Binding this site means satisfying two kinds of chemistry at once. Acidic side chains, which call for positive charge or hydrogen bonds, lie beside exposed nonpolar and aromatic ones, which call for greasy contact. Most of the surface is loop, so a binder must fit an irregular shape while keeping its own negative charges from crowding the target's.

The target is the sulfocyanin-like C-terminal domain-containing protein from Rhodobacter sp. SW2; sulfocyanins are blue copper proteins. The binder is a nanobody, numbered sequentially along the chain shown.

Target sequence: MTIVKRVFKYVLLPGALMAALAAPVLADTTVQAFLWDADQMENLATDLALGGTGDHSTAKFGVALSTDTVPAGKVTLAVTNMSENMFHEMLISPVPASGTLPLDPATGRVDEATGGSLGEVAEIEPGAKGTLTVDLTPGQYVVYCNLPGHWNAGMWSVLTVK

Starting nanobody: QVQLQESGGGLVQAGGSLRLSCAASGITISDYYLAWYRQTPGKQRERIAIISPRGRTDYVDSVKGRFTISRDDAKNTMYLQMNSLIPEDTAVYYCNLSPENPFVDENFWGRGTQVTVSS

In silico complex, binder last:
């Protein structure tokens, strides 16, 4: 019976079970995201993480997050377009090693085929909502609108995944 | 010089239909939000329909299901199909171009066309 000898070799390695107990716990987290125009700043909650340069006096548009730091795992971004008159969208991409996304200077947009987007909520009407769920590993990510010129107008925020 | 020329307004009986047109010259509409506004005497101008450069639309509740905004970028023209008209739709209707790119400062208005819905 040649099969029995192959099964018996797995019983001889009891020390290997200690390595199997070290798997990290993946979290399931919801982040609220608010797409805003400069005129909407007074309507934001004061405890939101505001994106962009941190100086909102010159920003025309922005992304505010309910938190800027989440544990690794399944993350749901629940987005609200706060604008009264603008369509916006929400994408999420890893921050590349270069430190910036590859913007096309002719359009003021990240090239979506090469920009590394993990997902999007496409064109969201004024006042409308959407959701996007992604599995995130540790690192830095950017949440942004990719309509023409909106990135340069300040419409991005960093999400840190630990 | 940018010009927006509205047409298709007039007098119509309740339950009737009109089609408004707005032809642009001196500007290419393809990168603009296109919108229709209306105004009654003594009230602020109200945006009733908007269409994005990619064709996404939004309407105020009072016209949803009755009005349809559309764009024909090849003809540099936008339209408002107005069905099931009621006397409360009586207003001056304005077409509007607004930039999607916030670094473009130009917002353009038509002169307006009267729509009158009789009971």
């Amino acid at each position: 019976m040649t099969i029995v000898k192959r099964v018996f070799k797995y019983v001889l390695l009891p020390g290997a079970l200690m390595a199997a107990l070290a798997a990290p716990v993946l979290a399931d987290t919801t982040v609220q995201a608010f797409l805003w125009d400069a005129d909407q700043m007074e309507n934001l909650a004061t405890d939101l993480a505001l994106g962009g340069t941190g100086d909102h006096s010159t920003a025309k548009f922005g992304v505010a997050l309910s938190t800027d730091t989440v544990p690794a795992g399944k993350v749901t971004l629940a987005v609200t377009n706060m604008s009264e008159n603008m369509f916006h969208e929400m994408l999420i991409s890893p921050v590349p090693a270069s430190g910036t996304l590859p913007l096309d200077p002719a359009t003021g947009r990240v090239d979506e085929a090469t920009g590394g987007s993990l997902g999007e909520v496409a064109e969201i009407e004024p006042g409308a909502k959407g959701t996007l769920t992604v599995d995130l590993t540790p690192g830095q990510y950017v949440v942004y609108c990719n309509l023409p010129g909106h990135w340069n107008a300040g419409m991005w925020s960093v999400l840190t995944v630990k | 010089q940018v010009q927006l020329q509205e047409s298709g307004g007039g007098l119509v009986q309740a339950g009737g239909s009109l089609r408004l047109s707005c032809a642009a010259s001196g500007i290419t509409i393809s990168d603009y939000y296109l919108a229709w506004y209306r105004q009654t005497p003594g009230k602020q101008r109200e945006r009733i329909a908007i269409i994005s450069p990619r064709g996404r639309t939004d309407y105020v509740d009072s016209v949803k299901g009755r009005f349809t905004i559309s764009r024909d970028d090849a003809k540099n023209t936008m339209y408002l199909q107005m069905n099931s008209l009621i006397p409360e739709d009586t207003a001056v209707y304005y077409c509007n171009l607004s930039p999607e790119n916030p670094f473009v400062d130009e917002n353009f208005w038509g002169r307006g066309t009267q729509v009158t819905v009789s009971s």

Everything said here about structure and binding was computed, and none of it was measured.

In the starting model, the binder's Y33 (CDR1) packed on target M86 and F87 and hydrogen-bonded to the backbone of F87. From CDR2, I50 packed on F87, S52 hydrogen-bonded to E123, R54 and R56 formed salt bridges with E123 and E125 respectively, and D58 lay against E125. Framework R47 bonded to the backbone of E84. In CDR3, E100 sat near like-charged E123 while its backbone bonded to H150, P102 packed on K60, F61 and G149, and F103 packed on K60, N152 and A153.

Trial 1 combined D58S in CDR2 with S98K and V104I in CDR3. It scored above the start and became the best design so far. S58 still packed on target E125 and now hydrogen-bonded to it, while K98 gained packing on M86; position 104 touched nothing steadily before or after. Removing a negative charge beside E125 probably eased repulsion, though the three substitutions were not separated.

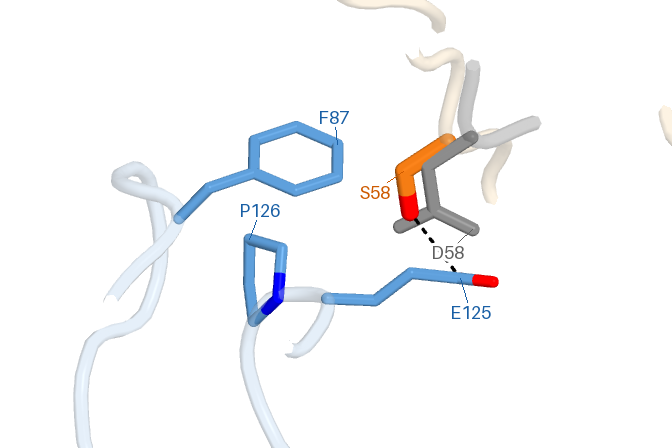
D58S near target F87, E125 and P126, with the old side chain gray, the new one orange and the target blue. Only one of the repeated predictions is pictured each time, with dashes for its possible hydrogen bonds; some don't hold up in repeat predictions, and the text doesn't count them.

Trial 2 placed Y32K and Y33L in CDR1 and E106D in CDR3. Computed binding went far down, and the best design so far was kept. Y33 had contacted M86 and F87, whereas Y32 and E106 had no steady target contact. The new model gave no placement reliable enough to interpret, so the contacts cannot say which substitution did the harm.

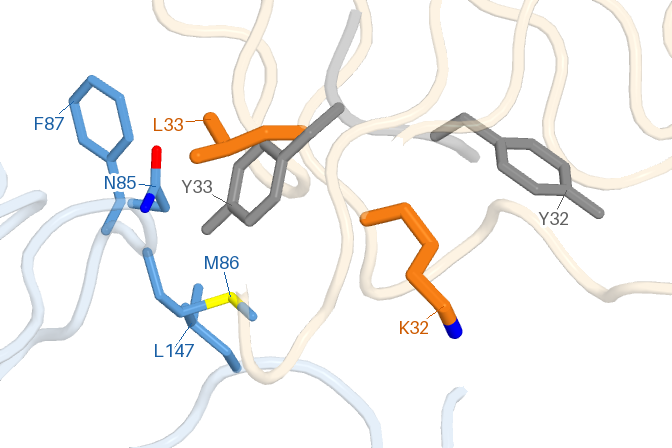
Y33L and Y32K, with target N85, M86, F87 and L147.

Trial 3 joined R54Y in CDR2 to K98M and P102Q in CDR3. The set was predicted to be strongly deleterious and was dropped. In the best design so far, R54 held a salt bridge with E123, K98 packed on M86, and P102 packed on F61, G149 and H150; no dependable pose replaced these. Loss of positive charge facing E123 may have contributed.

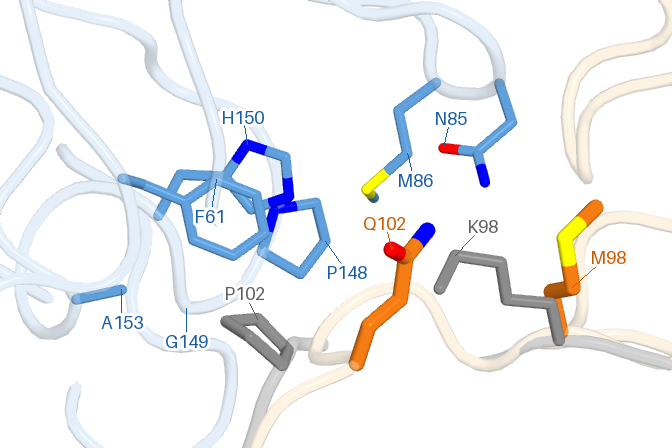
P102Q and K98M laid onto the earlier design's pose, near target F61, N85, M86, P148, G149, H150 and A153.

Trial 4 tested Y32K+Y33L without the change at position 106. It too scored far below the best design so far, which stayed in place. E106D was therefore not needed for the failure in trial 2. Again the binding pose was too uncertain to read, and the contacts do not explain the result.

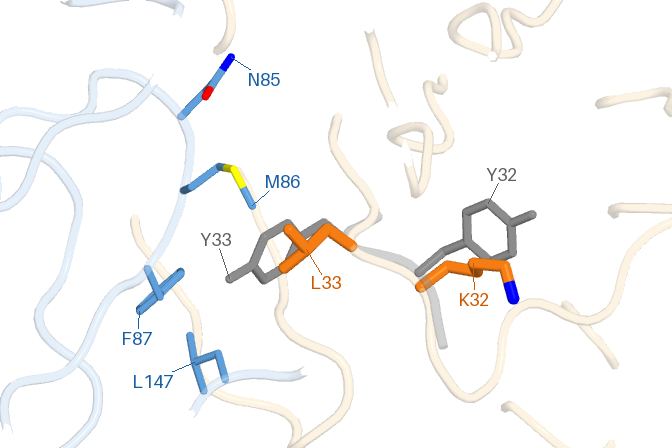
Y33L and Y32K laid onto the earlier design's pose, with target N85, M86, F87 and L147.

Trial 5 paired Y32K with E106D, leaving Y33 in place. The calculation called the pair neutral, and the best design so far was retained. K32 made no steady contact, but D106 formed a salt bridge with target K60. Y33 exchanged its bond to the F87 backbone for one to E123, Y37 bonded to N85, R47 packed on N85, and S52 lost its packing on F87. Gains and losses may simply have balanced.

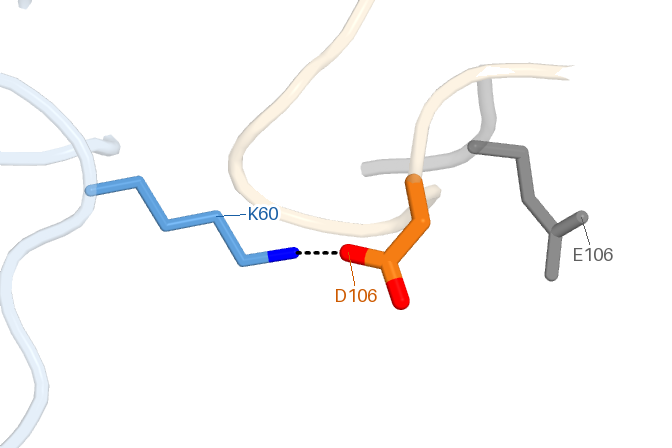
E106D beside target K60, with the old binder laid onto the new pose.

Trial 6 brought together S58N in CDR2 and E100W in CDR3. The calculation strongly disfavored it, and it was not carried forward. S58 had bonded to E125; E100 had packed on P148, with its backbone bonded to H150. Neither replacement received a trustworthy placement. Tryptophan is far larger than glutamate and may not have fitted, but the pair leaves blame unassigned.

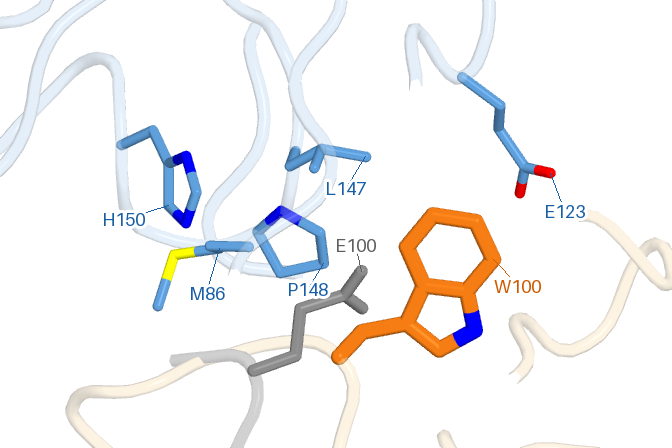
E100W among target M86, E123, L147, P148 and H150.

Trial 7 consisted of S52L in CDR2 and P102V in CDR3. Computed binding fell sharply, leaving the best design so far unchanged. S52 had packed on F87 and hydrogen-bonded to E123, and P102 had packed on F61, G149 and H150. The model settled on no clear arrangement. Leucine's side chain cannot hydrogen-bond to E123, which may be part of the cause.

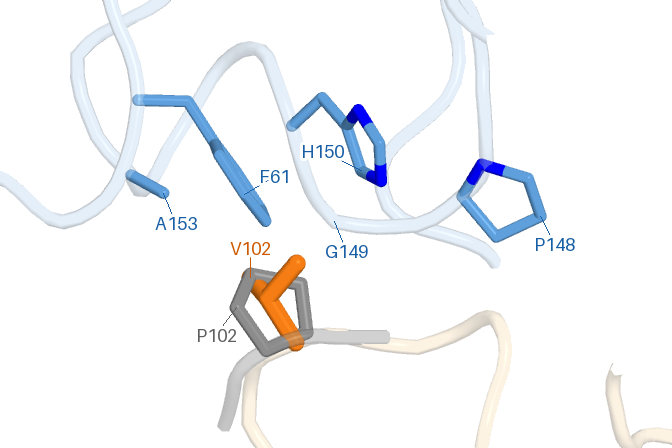
P102V near target F61, P148, G149, H150 and A153.

Trial 8 introduced S52A+R54A in CDR2 and F103Y in CDR3. It scored far below the best design so far and was set aside. This time the contacts were readable. A52 kept its packing on F87 but lost the bond to E123, A54 had only a marginal contact with E123 and no salt bridge, and R56 lost its bond to the E123 backbone. Y103 still packed on A153, exchanging N152 for K60. Alanine offers neither charge nor a polar side chain, so a weaker hold on E123 is a likely reason.

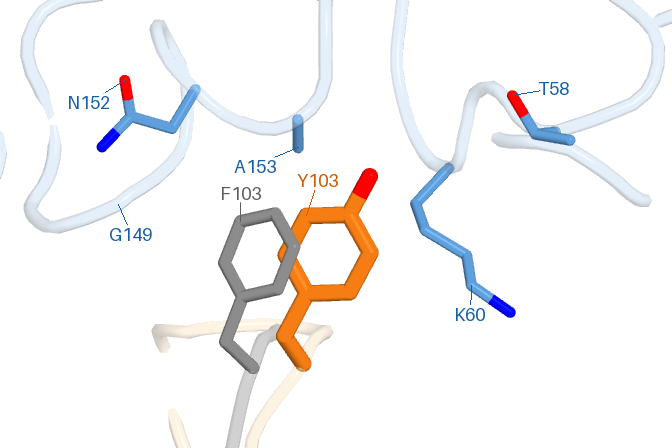
F103Y with target T58, K60, G149, N152 and A153.

Trial 9 changed two CDR3 neighbors, P99M and E100M. The pair was predicted to be highly deleterious, so the best design so far stood. P99 had made only slight contact with M86, while E100 had packed on P148 and bonded through its backbone to H150. No pose could be relied on, and these contacts do not explain so large a drop.

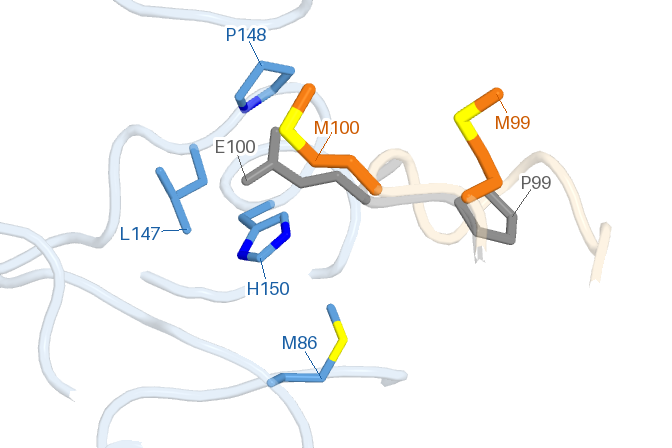
E100M and P99M near target M86, L147, P148 and H150.

Trial 10 united Y33R in CDR1 with S52W and R54K in CDR2. Computed binding again went far down, and the set was rejected. K54 kept the positive charge facing E123, so lost charge at that position cannot be the explanation here. R33 put a charge where Y33 had met M86 and F87, and W52 was much bulkier than serine; either might have disrupted the fit, for which no secure model emerged.

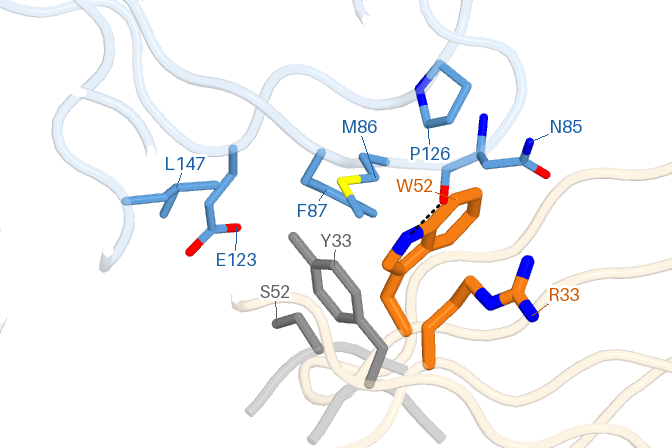
S52W and Y33R beside target N85, M86, F87, E123, P126 and L147.

Trial 11 comprised D31G in CDR1, S58D in CDR2 and E106D in CDR3. It was predicted to be plainly deleterious, and the best design so far remained. D58 still packed on E125 but lost the hydrogen bond that S58 had made. R56 regained a salt bridge with E125, and K98 lost its packing on M86. Positions 31 and 106 had no steady contact. Renewed repulsion between D58 and E125 is a plausible cause.

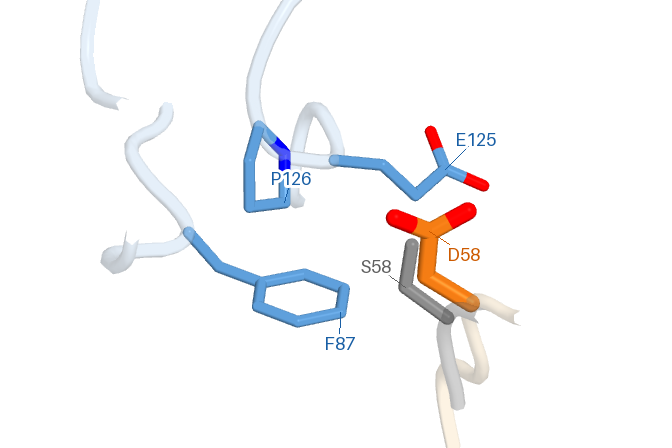
S58D with target F87, E125 and P126.

Trial 12 put S58D together with K98S. This pair also scored below the best design so far, by a plain margin, and was discarded. D58 packed on E125 and P126 without the former hydrogen bond, and S98 lost contact with M86. New bonds from R47 to the N85 backbone and from R56 to E125 did not compensate. Like charge at position 58 again fits the drop, although K98S may have shared in it.

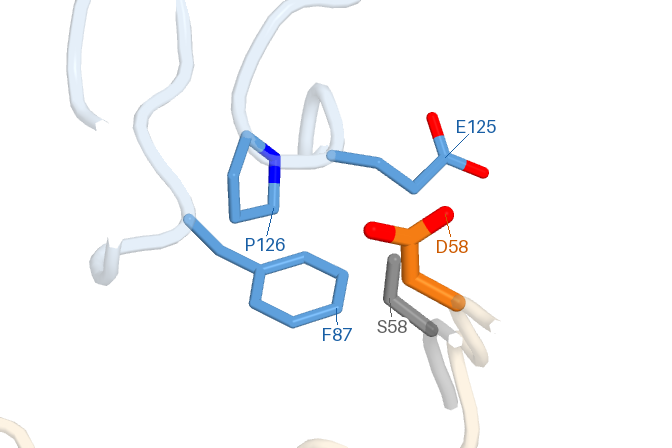
S58D facing target F87, E125 and P126.

Trial 13 joined R54N in CDR2 to P102L in CDR3. The calculation disfavored it by a large margin, and it was not adopted. L102 reached more of the target, packing on F61, M86, H150, A153 and M155. Yet N54 had only a hydrogen bond to E123 in place of a salt bridge, and S52 lost its bond there. R56 gained a salt bridge with E123 but lost its bond to that residue's backbone. Asparagine's lack of charge may have outweighed the added nonpolar contact.

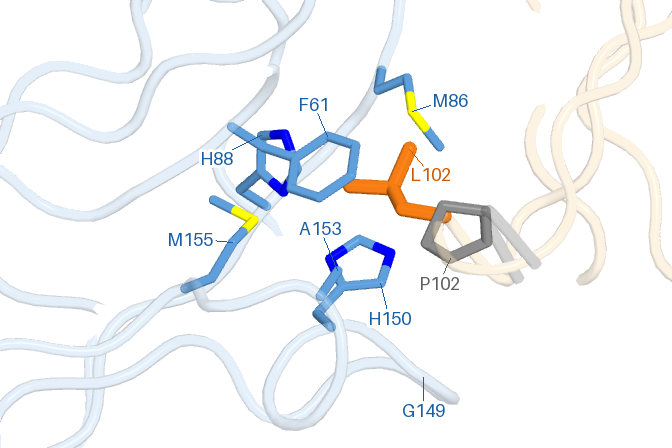
P102L among target F61, M86, H88, G149, H150, A153 and M155.

Trial 14 combined R56K and T57I in CDR2 with P102T in CDR3. Computed binding dropped steeply, and the best design so far was kept. K56 still packed on F87 and E123 but lost the bond to the E123 backbone. I57, like T57, was only at the edge of contact. T102 kept F61 but exchanged G149 and H150 for A153, which F103 no longer touched. The lost contacts may account for the drop, without showing which substitution mattered most.

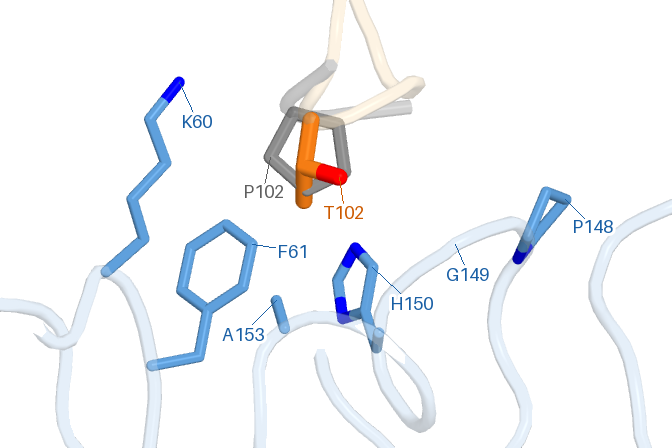
P102T near target K60, F61, P148, G149, H150 and A153.

Trial 15 set Y33L in CDR1 beside P99I in CDR3. It scored far below the best design so far and went no further. Y33 had packed on M86 and F87 and bonded to the F87 backbone; P99 had only grazed M86. The predicted complex was too uncertain to show what L33 or I99 did, so the cause stays open.

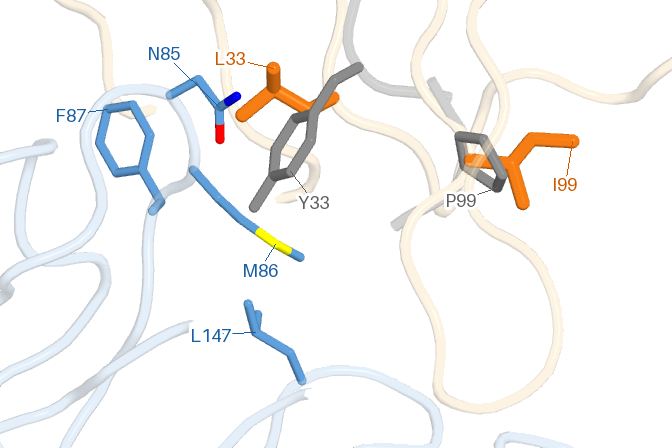
Y33L and P99I with target N85, M86, F87 and L147.

Trial 16 matched Y33L with D31G, both in CDR1. It was predicted to be beneficial and became the best design so far. L33 kept its packing on M86 and F87 while giving up the bond to the F87 backbone. G31, like D31, had no steady contact; K98 lost M86, and E100 lost P148. Nonpolar leucine suits M86 and F87, but the contacts alone do not explain the gain, nor whether L33 needed G31.

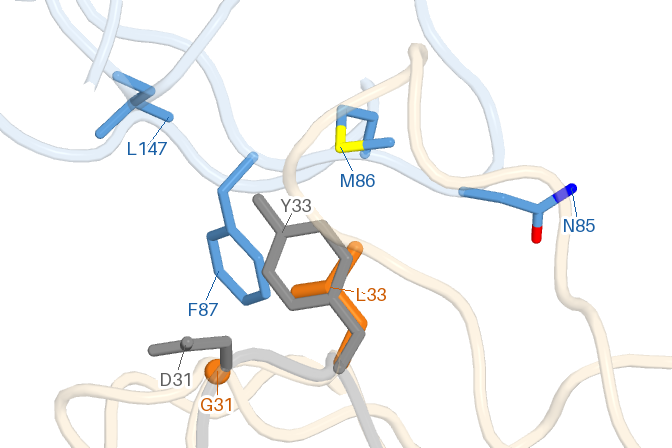
Y33L and D31G near target N85, M86, F87 and L147.

Trial 17 coupled R54L in CDR2 with E100G in CDR3. The result was strongly deleterious by prediction, and the substitutions were not kept. R54 had held its salt bridge with E123; E100 had sat near that same acid, with its backbone bonded to H150. No convincing pose survived. Leucine cannot supply the charge that R54 offered E123, which may have contributed.

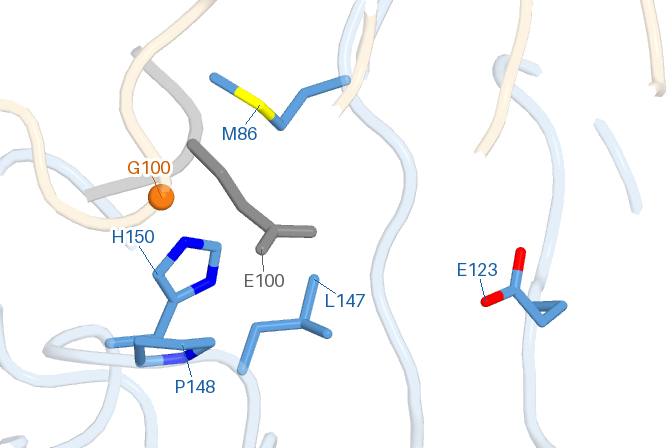
E100G beside target M86, E123, L147, P148 and H150.

The overall best was therefore the design from trial 16, carrying D31G, Y33L, D58S, S98K and V104I. It scored far above the start, with a confidently predicted interface.

Final nanobody: QVQLQESGGGLVQAGGSLRLSCAASGITISGYLLAWYRQTPGKQRERIAIISPRGRTSYVDSVKGRFTISRDDAKNTMYLQMNSLIPEDTAVYYCNLKPENPFIDENFWGRGTQVTVSS

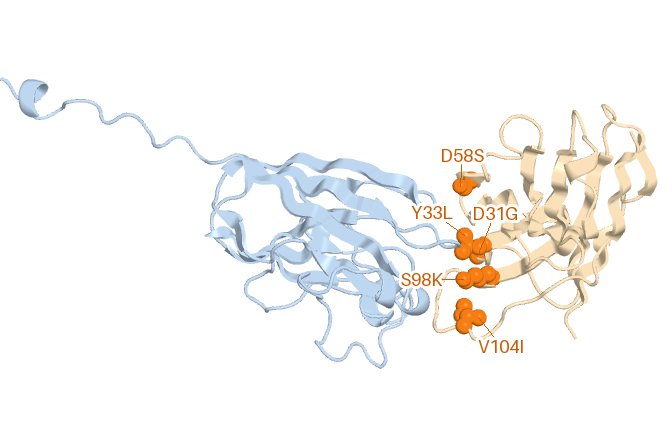
The whole final complex, with the target pale blue, the binder pale orange and the side chains that differ from the start shown as orange spheres.

What this target wants, as far as the predictions go, is a CDR2 that answers its acids and nonpolar side chains that cover its greasy patch. At position 54, the predictions favor arginine, facing E123: every replacement, even lysine, came in a set that fell far, though never alone. At 52, small, polar serine is favored, touching both F87 and E123; alanine, leucine and tryptophan all appeared in failing sets. R56 also serves F87 and the acids, but only lysine was tried there, in company. Position 58 favors neutral serine over aspartate, which sat beside E125 in both sets that restored it, and both scored lower.

Position 33 needs a side chain that packs on M86 and F87. Leucine did well with G31 but failed beside K32 or I99, so its partners seem to matter. In CDR3, P102 and F103 cover the area around K60, F61 and A153, and no replacement at either position appeared in a successful set. E100 is best left alone despite lying near E123, since tryptophan, methionine and glycine all came in failing sets; P99 likewise gave no gain. The predictions advise against adding negative charge near E125, giving up R54, or judging a substitution by its number of contacts alone.